# Substitutions in a minibinder against a bacterial transposase domain protein

The target is a bacterial transposase IS116/IS110/IS902 C-terminal domain-containing protein.

Target sequence: MTIGTRLTEVENQIAQAIDAHPDGAIVRSLPGMGTTLAAEFLAAAGGLERFPTPGALASAAGLAPVLQQSGKMNYQRRSYAGNRALKRVFYQSSFCALQHDELSRTFYDRKRKEGKRHHQALIALARRRINVLHAMLRTRTEFHRPTTGAAAA

Starting binder sequence: DDDDDDDDDRDRRRLRRLLRRVTILFKLALAQARSDRGEIDRLERQARRLKRVALRIVPSPLMKRLIRDVFAFVFRQIRARRRQ

Co-folded model of the target and the binder:
């Protein structure tokens, strides 16, 4: 049995766990959010109950603007591991979306034209995607992209 | 660069990927198990089996230490969930 065989087996088990999770389909529907990143999000965030606002989720991920972060000294023990995992999820999924999703590229390119450096533009994209994902979870809706020429109903 | 790949480095990268996915799997599965003692016990048995197999298939002491460190974390998570 090889490392590669075990990797495939564990990846399949992650996919099964996501398929069974009540939020799994919603989280996976966000562009750039593959099965592994979706699982990492759900493992780190738990339910949306801990994050009543998009700002709360952004703060937990360490991606909020400095003025919107609150209680930094008081929160270190509770969120230090969650902050790194959530930050990685949103950073990595935003990088993937930048490569594969036209809307994400357009947003990023606009930030670069505004004078933001690559890292700043990517963090801005990550914050936007946090807002989108929070709204999707709050309303229990998957990410939807209109298709050209699709008939109503 | 060149085709002179070090198979040990390739195996280390694959092992790190595997161990990260194991960590994600158990954290997610434990969150889903909540206080279901039977499910937590099943997850502990699965973690022990995966650790044994992983230790058997890697040769280097460095890789074995990495496996032990990751599974020590996994078992800490299992024990914390069991106390709830």
């Amino acid at each position: 049995m090889t490392i590669g065989t075990r990797l495939t087996e564990v990846e399949n088990q992650i996919a099964q766990a996501i398929d069974a999770h009540p939020d799994g389909a919603i989280v996976r529907s966000l562009p750039g959010m593959g099965t592994t990143l979706a699982a990492e999000f759900l493992a780190a965030a738990g339910g949306l109950e801990r994050f009543p606002t998009p700002g709360a989720l952004a703060s937990a991920a360490g991606l909020a603007p400095v003025l919107q972060q609150s209680g930094k000294m008081n929160y270190q023990r509770r969120s230090y591991a969650g902050n790194r995992a959530l930050k990685r999820v949103f950073y990595q999924s935003s990088f993937c979306a930048l490569q594969h999703d036209e809307l994400s590229r357009t947003f990023y390119d606009r930030k670069r034209k505004e004078g933001k450096r690559h890292h700043q533009a990517l963090i801005a994209l990550a914050r936007r995607r946090i807002n989108v994902l929070h709204a999707m979870l709050r309303t229990r809706t998957e990410f939807h992209r209109p298709t050209t020429g699709a008939a109503a109903a | 660069d060149d085709d002179d790949d070090d198979d040990d480095d390739r195996d280390r990268r694959r092992l790190r990927r595997l161990l990260r996915r194991v960590t994600i799997l158990f954290k997610l599965a434990l969150a889903q198990a909540r206080s279901d003692r039977g499910e937590i016990d099943r997850l502990e048995r699965q973690a022990r089996r995966l650790k044994r197999v992983a230790l058997r298939i890697v040769p280097s002491p460095l890789m074995k230490r990495l496996i032990r460190d990751v599974f020590a974390f996994v078992f800490r998570q299992i024990r914390a969930r069991r106390r709830q």

Every structure and binding outcome here is predicted by computation, and none has been measured.

## Trial 1: L28Y

L28Y, in the binder's first helix, is predicted to diminish binding sharply. Leu28 rests against the target's Ala39, Leu42 and Ala43, a nonpolar patch well suited to an aliphatic side chain. With tyrosine, the binder can no longer be placed reliably, so there are no new contacts to interpret. The larger ring may be hard to accommodate. The starting design remains the reference, the best so far.

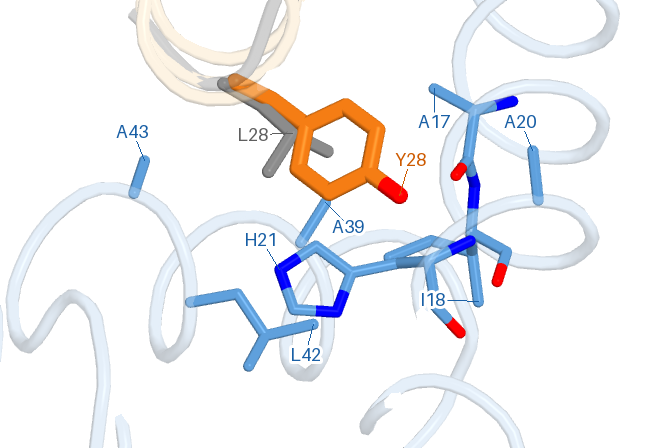
L28Y overlaid on the earlier design's pose, with the old side chain gray, the new one orange and target residues, including Ala39, Leu42 and Ala43, blue. In every panel, a dashed line is a polar contact in that particular model; only those that persist from model to model count as bonds in the text.

## Trial 2: R21K

A boost in binding is predicted for R21K, also in helix 1. Arg21 lies against the target's Leu7, Glu11, Ile14 and Thr36 and forms a salt bridge with Glu11. Lysine keeps all of this except the Thr36 contact. Its slimmer end may fit more easily beside the hydrophobic residues while still delivering a positive charge. R21K is carried forward as the new reference.

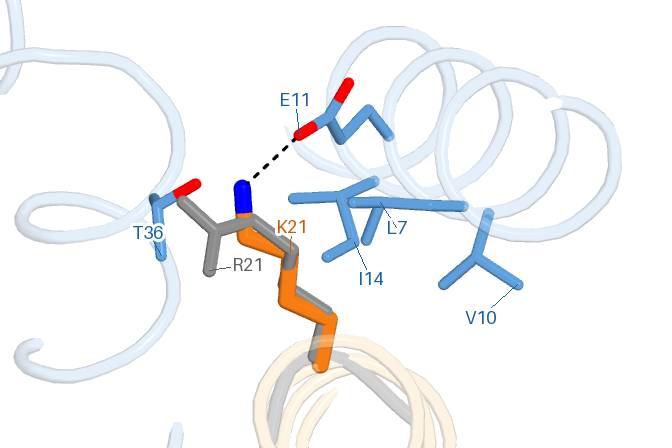
R21K with target residues Leu7, Val10, Glu11, Ile14 and Thr36.

## Trial 3: R17Y

R17Y is predicted to diminish binding and is dropped. In the reference, Arg17 on helix 1 leans on the target's Leu7, as does the tyrosine. Elsewhere, binder Arg20 gains a salt bridge to target Glu40 and binder Leu28 reaches target Ala17, yet these do not compensate. Losing a positive charge near the target's Glu11 is a plausible cost.

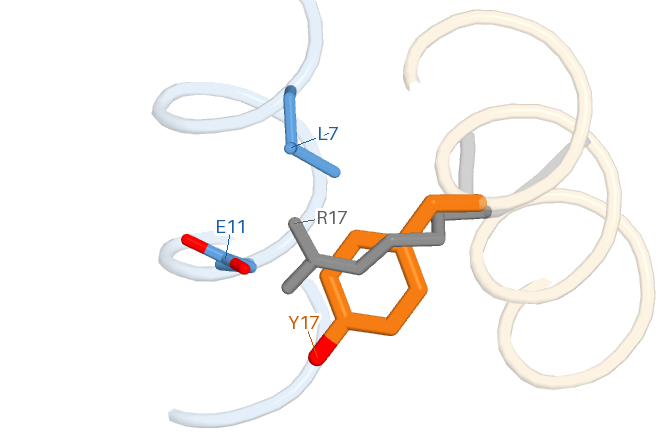
R17Y beside the target's Leu7 and Glu11.

## Trial 4: D1S

Predicted binding is essentially unchanged by D1S. Neither aspartate nor serine makes a lasting contact with the target from this loop at the binder's N-terminus, so removing the charge presumably matters little to the interface. The reference keeps Asp1.

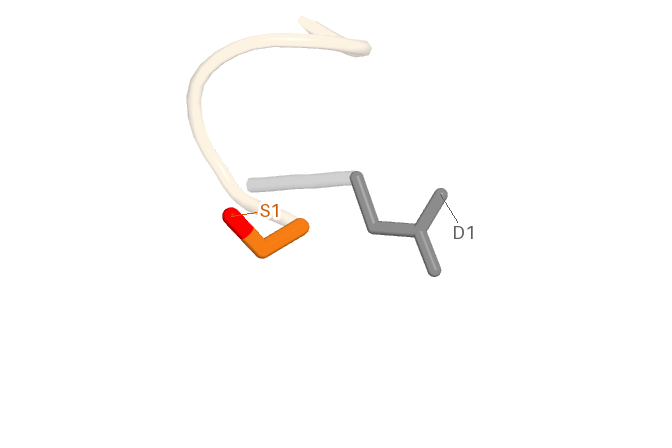
D1S, with no target residue near enough to be drawn.

## Trial 5: L25Y

L25Y is predicted to diminish binding greatly, so Leu25 stays. The leucine, on helix 1, sits against the target's Gln13 and Ile14. Tyrosine meets the same pair, and binder Leu28 adds a contact with target Ala17, so the contacts alone do not explain the loss. The site may prefer a compact aliphatic group to a long ring with a polar tip.

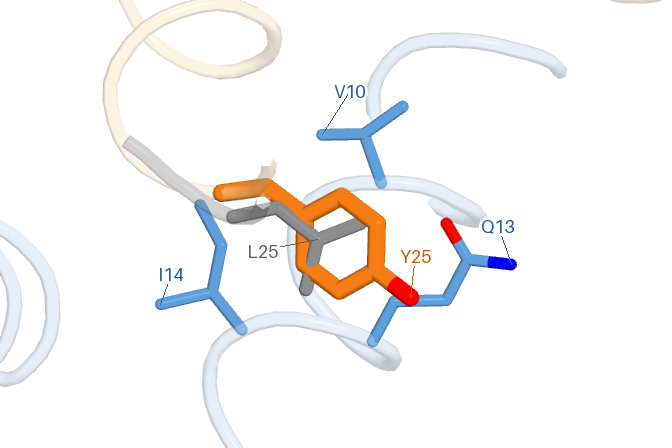
L25Y with the target's Val10, Gln13 and Ile14.

## Trial 6: I57N

At the end of helix 2, I57N diminishes predicted binding and is not kept. Ile57 covers the target's Thr2 and Ile3, whereas asparagine only grazes its Met1 and Arg6. Binder Gln46 also loses its hydrogen bond to target Gln13, although binder Arg20 pairs with target Glu40. A polar amide is probably a poor substitute for hydrophobic surface next to Ile3.

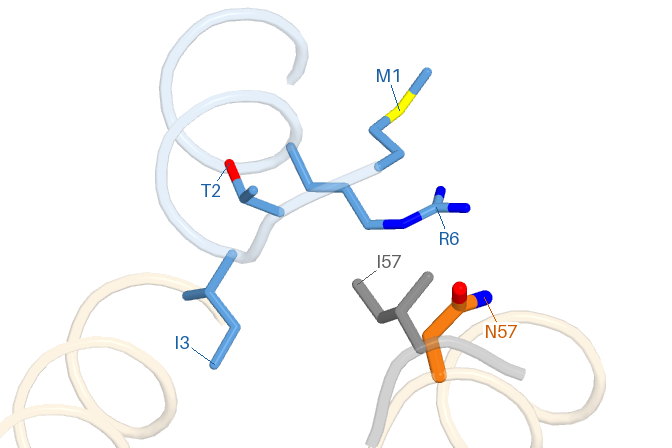
I57N with target residues Met1, Thr2, Ile3 and Arg6.

## Trial 7: L15F

The prediction for L15F is severely diminished binding. Leu15, on helix 1, only brushes the target's Ile3, and phenylalanine engages it more fully. But the binder's second helix gives up contacts: Gln46 with target Gln13, Val53 with target Arg6, and Ile57 with Ile3 itself. The ring seems to gain its local contact by displacing that helix from the target. Leu15 is retained.

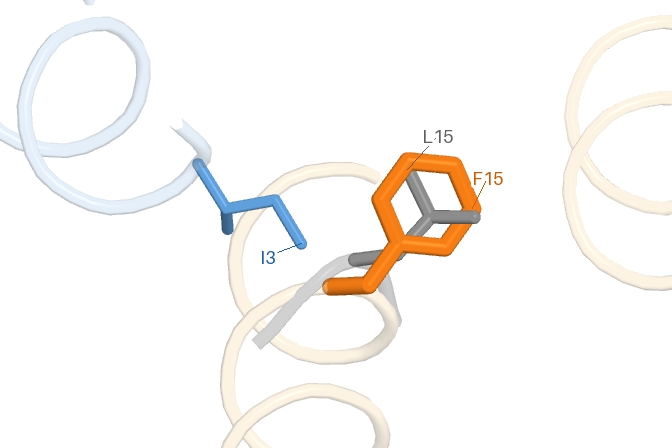
L15F next to the target's Ile3.

## Trial 8: A31V

A31V is predicted to boost binding. Ala31, late in helix 1, has no persistent partner, while valine just reaches the target's Ala43 and Gly46. Binder Arg20 also bridges to target Glu40, and binder Leu28 meets target Ala17. A little extra nonpolar bulk may help seat this end of the helix, though those two indirect gains also appear in poorer variants and cannot be the whole explanation. The reference becomes R21K/A31V.

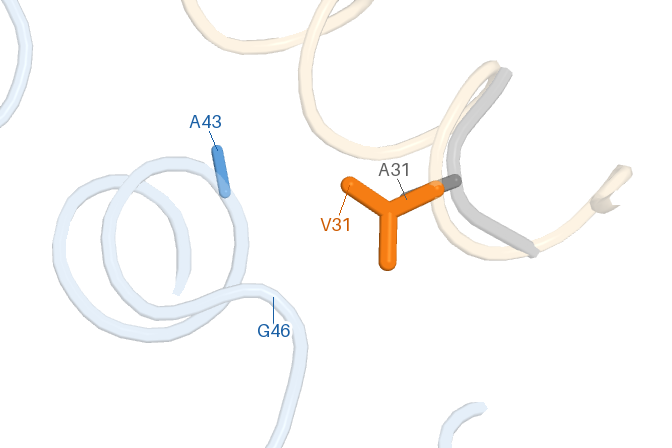
A31V with the target's Ala43 and Gly46.

## Trial 9: I24Y

With I24Y, binding is predicted to diminish drastically. Ile24, midway along helix 1, lies on the target's Ala39 and Glu40. The tyrosine variant has no dependable placement on the target, leaving its contacts unknown. A reasonable inference is that the helices approach too closely here to admit the ring. The reference is unchanged.

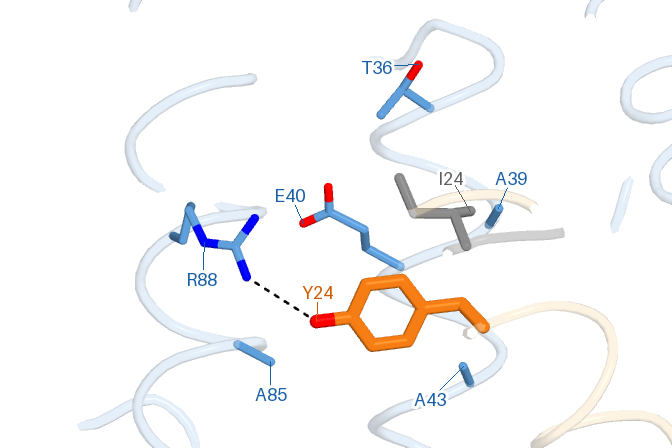
I24Y with target residues including Thr36, Ala39, Glu40 and Arg88.

## Trial 10: K27L

K27L is predicted to diminish binding strongly and is discarded. From this helix 1 position, lysine and leucine alike only skim the target's Ala43. Binder Val31 settles more firmly on Ala43, but binder Leu28 loses target Ala17 and Ile18, and binder Gln46 loses its hydrogen bond to target Gln13. The local contact does not account for the result; the wider changes suggest that trading charge for hydrophobic surface shifts how the binder sits.

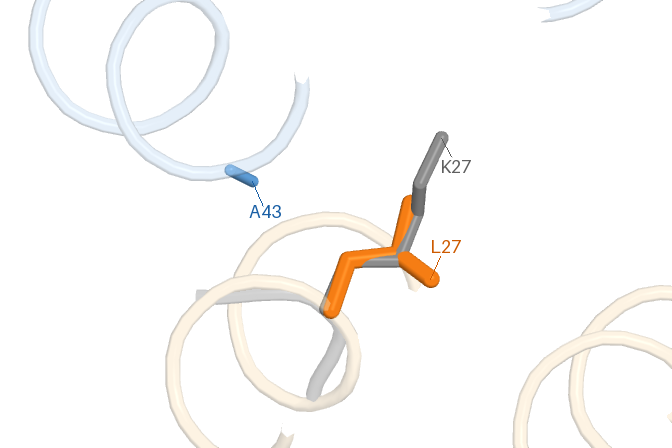
K27L beside the target's Ala43.

## Trial 11: R14L

Early in helix 1, R14L boosts predicted binding. Both arginine and leucine contact the target's Ile3, so the partner stays the same while the chemistry changes. Leucine offers that isoleucine a wholly nonpolar surface, and probably avoids the cost of holding a flexible, charged side chain against it. The reference is now R14L/R21K/A31V.

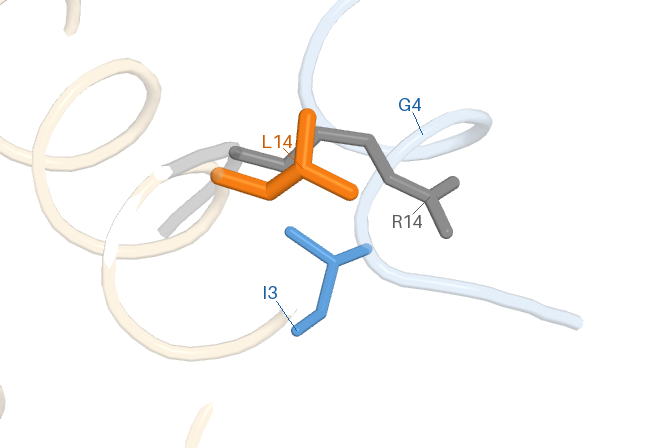
R14L with the target's Ile3 and Gly4.

## Trial 12: V53E

V53E leaves predicted binding about where it was. Val53, on helix 2, rests against the target's Arg6, and glutamate keeps that contact while adding a salt bridge. Ion pairs at a protein surface often repay little more than the cost of shedding water and ordering the side chains, which may be the case here. Valine stays.

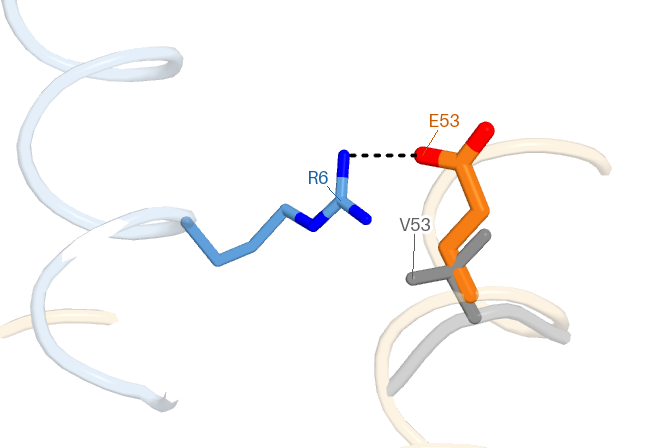
V53E next to the target's Arg6.

## Trial 13: R17K

No real change in binding is predicted for R17K, and it is not adopted. Arg17 now makes only glancing contact with the target's Leu7 and Glu11. Lysine lies more fully on Leu7, while binder Ile57 loses touch with target Met1. Set beside the earlier tyrosine, this suggests that position 17 prefers a flexible, positive side chain, with either basic residue serving.

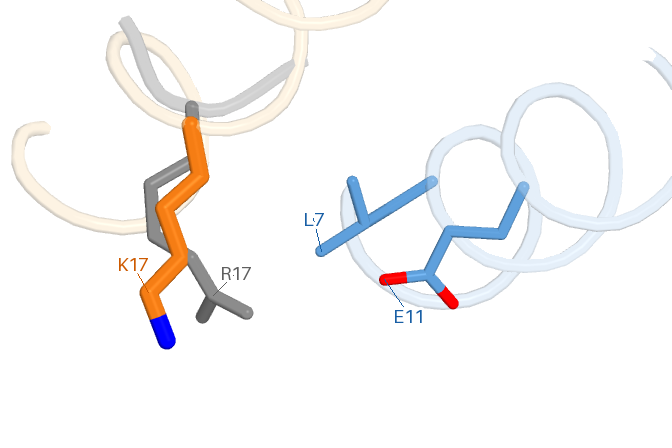
R17K with target residues Leu7 and Glu11.

## Trial 14: D11E

D11E is predicted to be roughly neutral for binding. Asp11, on helix 1, touches the target's Ile3, and so does glutamate, although binder Ile57 again loses target Met1. The extra methylene preserves the charge and finds no new partner, which likely explains the flat result. The reference keeps aspartate.

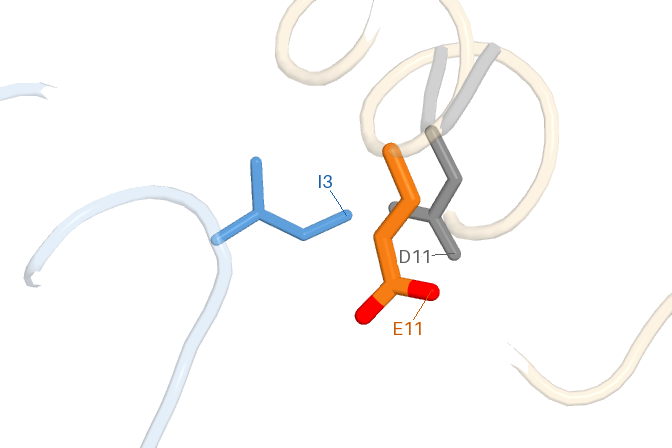
D11E beside the target's Ile3.

## Trial 15: L28Y

Made this time on R14L/R21K/A31V, L28Y is predicted to diminish binding. Leu28 here nestles among the target's Ala17, Ile18, Ala39 and Leu42. Tyrosine keeps these, reaches target His21 and hydrogen-bonds to the Ala17 backbone, but binder Gln32 loses His21 and binder Ile57 loses target Met1. Having fared worse in both backgrounds, the ring probably crowds this site more than a hydrogen bond can repay. Leu28 remains.

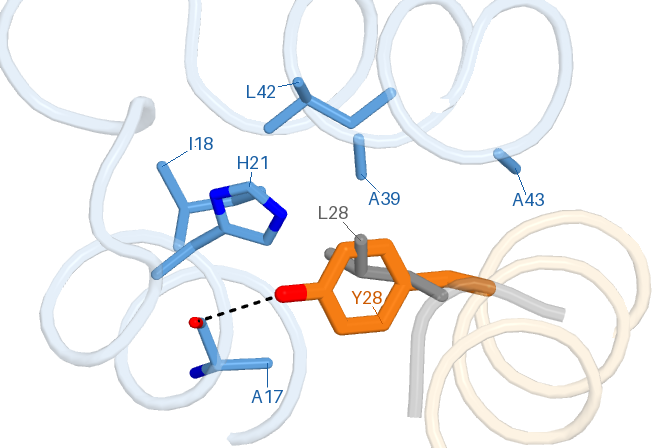
L28Y among the target's Ala17, Ile18, His21, Ala39, Leu42 and Ala43.

## Trial 16: R20F

Predicted binding holds about steady with R20F. Arg20, on helix 1, forms a salt bridge with the target's Glu40 but also lies against its like-charged Arg88. Phenylalanine retains only the Arg88 contact, and binder Ile57 parts from target Met1. Removing an attraction and a repulsion together may simply cancel out. The substitution is not carried forward.

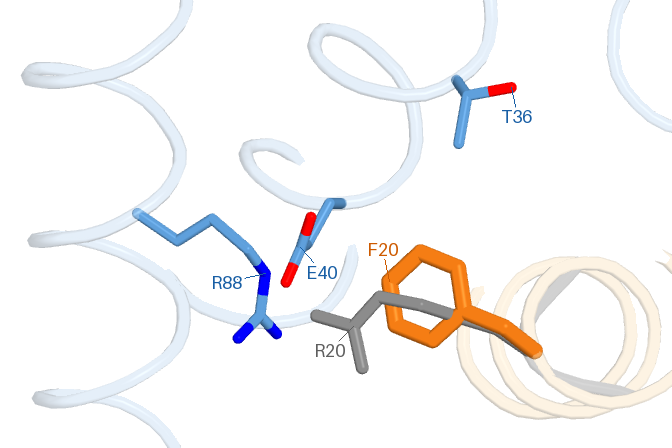
R20F with the target's Thr36, Glu40 and Arg88.

## Trial 17: Q32S

Q32S is predicted neither to boost nor to diminish binding appreciably, so Gln32 stays. The glutamine, late in helix 1, lies against the target's His21, which the shorter serine scarcely reaches. Binder Arg20 also slips off target Arg88, and binder Ile57 off target Met1. These peripheral contacts appear to contribute little on balance.

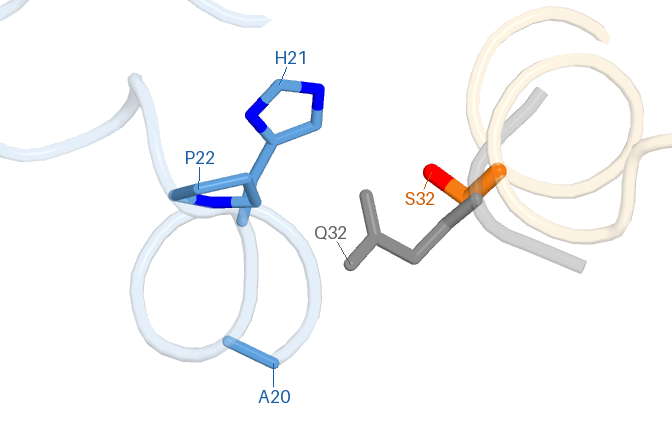
Q32S with target residues Ala20, His21 and Pro22.

## Trial 18: V53Q

V53Q makes little difference to predicted binding and is not kept. Glutamine preserves valine's contact with the target's Arg6 and adds a hydrogen bond to it, while binder Arg20 loses its salt bridge to target Glu40. Since valine, glutamate and glutamine perform alike, position 53 seems tolerant, with little to gain from a polar link.

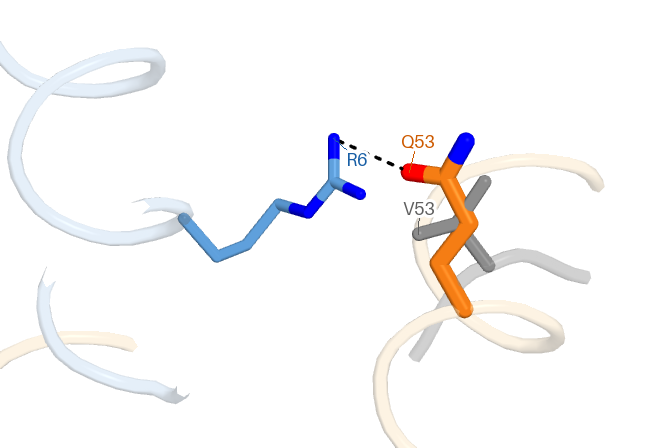
V53Q beside the target's Arg6.

## The resulting design: R14L/R21K/A31V

The best design overall carries R14L/R21K/A31V, which together are predicted to boost binding greatly over the start. Its interface is modelled with confidence and includes a hydrogen bond from binder Lys21 to target Thr36.

Final binder sequence: DDDDDDDDDRDRRLLRRLLRKVTILFKLALVQARSDRGEIDRLERQARRLKRVALRIVPSPLMKRLIRDVFAFVFRQIRARRRQ

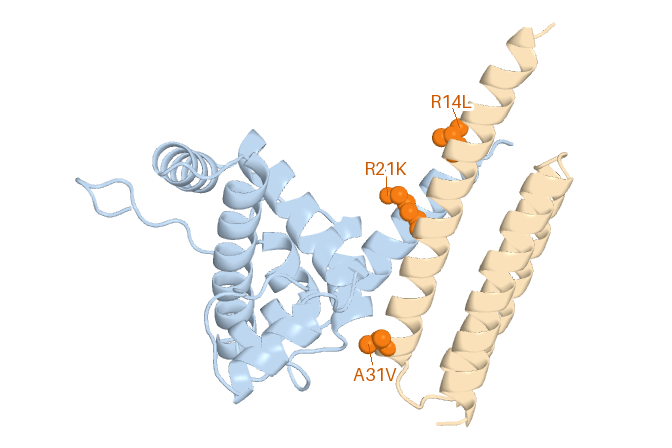
The whole final complex, with the target pale blue, the binder pale orange and the side chains changed by R14L/R21K/A31V as orange spheres.

## What this target wants from a binder

The predictions favor a stripe of aliphatic side chains along the binder's first helix. Leu14 meets target Ile3, Leu18 and Val22 share target Val10, and Leu25 lies on target Gln13 and Ile14. Further along, Ile24 covers target Ala39 and Glu40, Leu28 fills the patch formed by target Ala17, Ile18, Ala39 and Leu42, and valine serves better than alanine at 31. Binder Ile57 and Val58 complete the nonpolar cover of target Ile3, while Gln46 hydrogen-bonds to target Gln13.

Near the target's Glu11, positive charge is favored, with lysine at binder position 21 and either lysine or arginine at 17. Binder positions 1, 11, 20, 32 and 53 tolerate the substitutions tried without benefiting.

The predictions argue against tyrosine at binder positions 17, 24, 25 and 28, phenylalanine at 15, a polar asparagine at 57, and leucine in place of Lys27, however marginal that lysine looks. On this surface they reward modest, well-fitting side chains more than added aromatic bulk or extra polar bonds.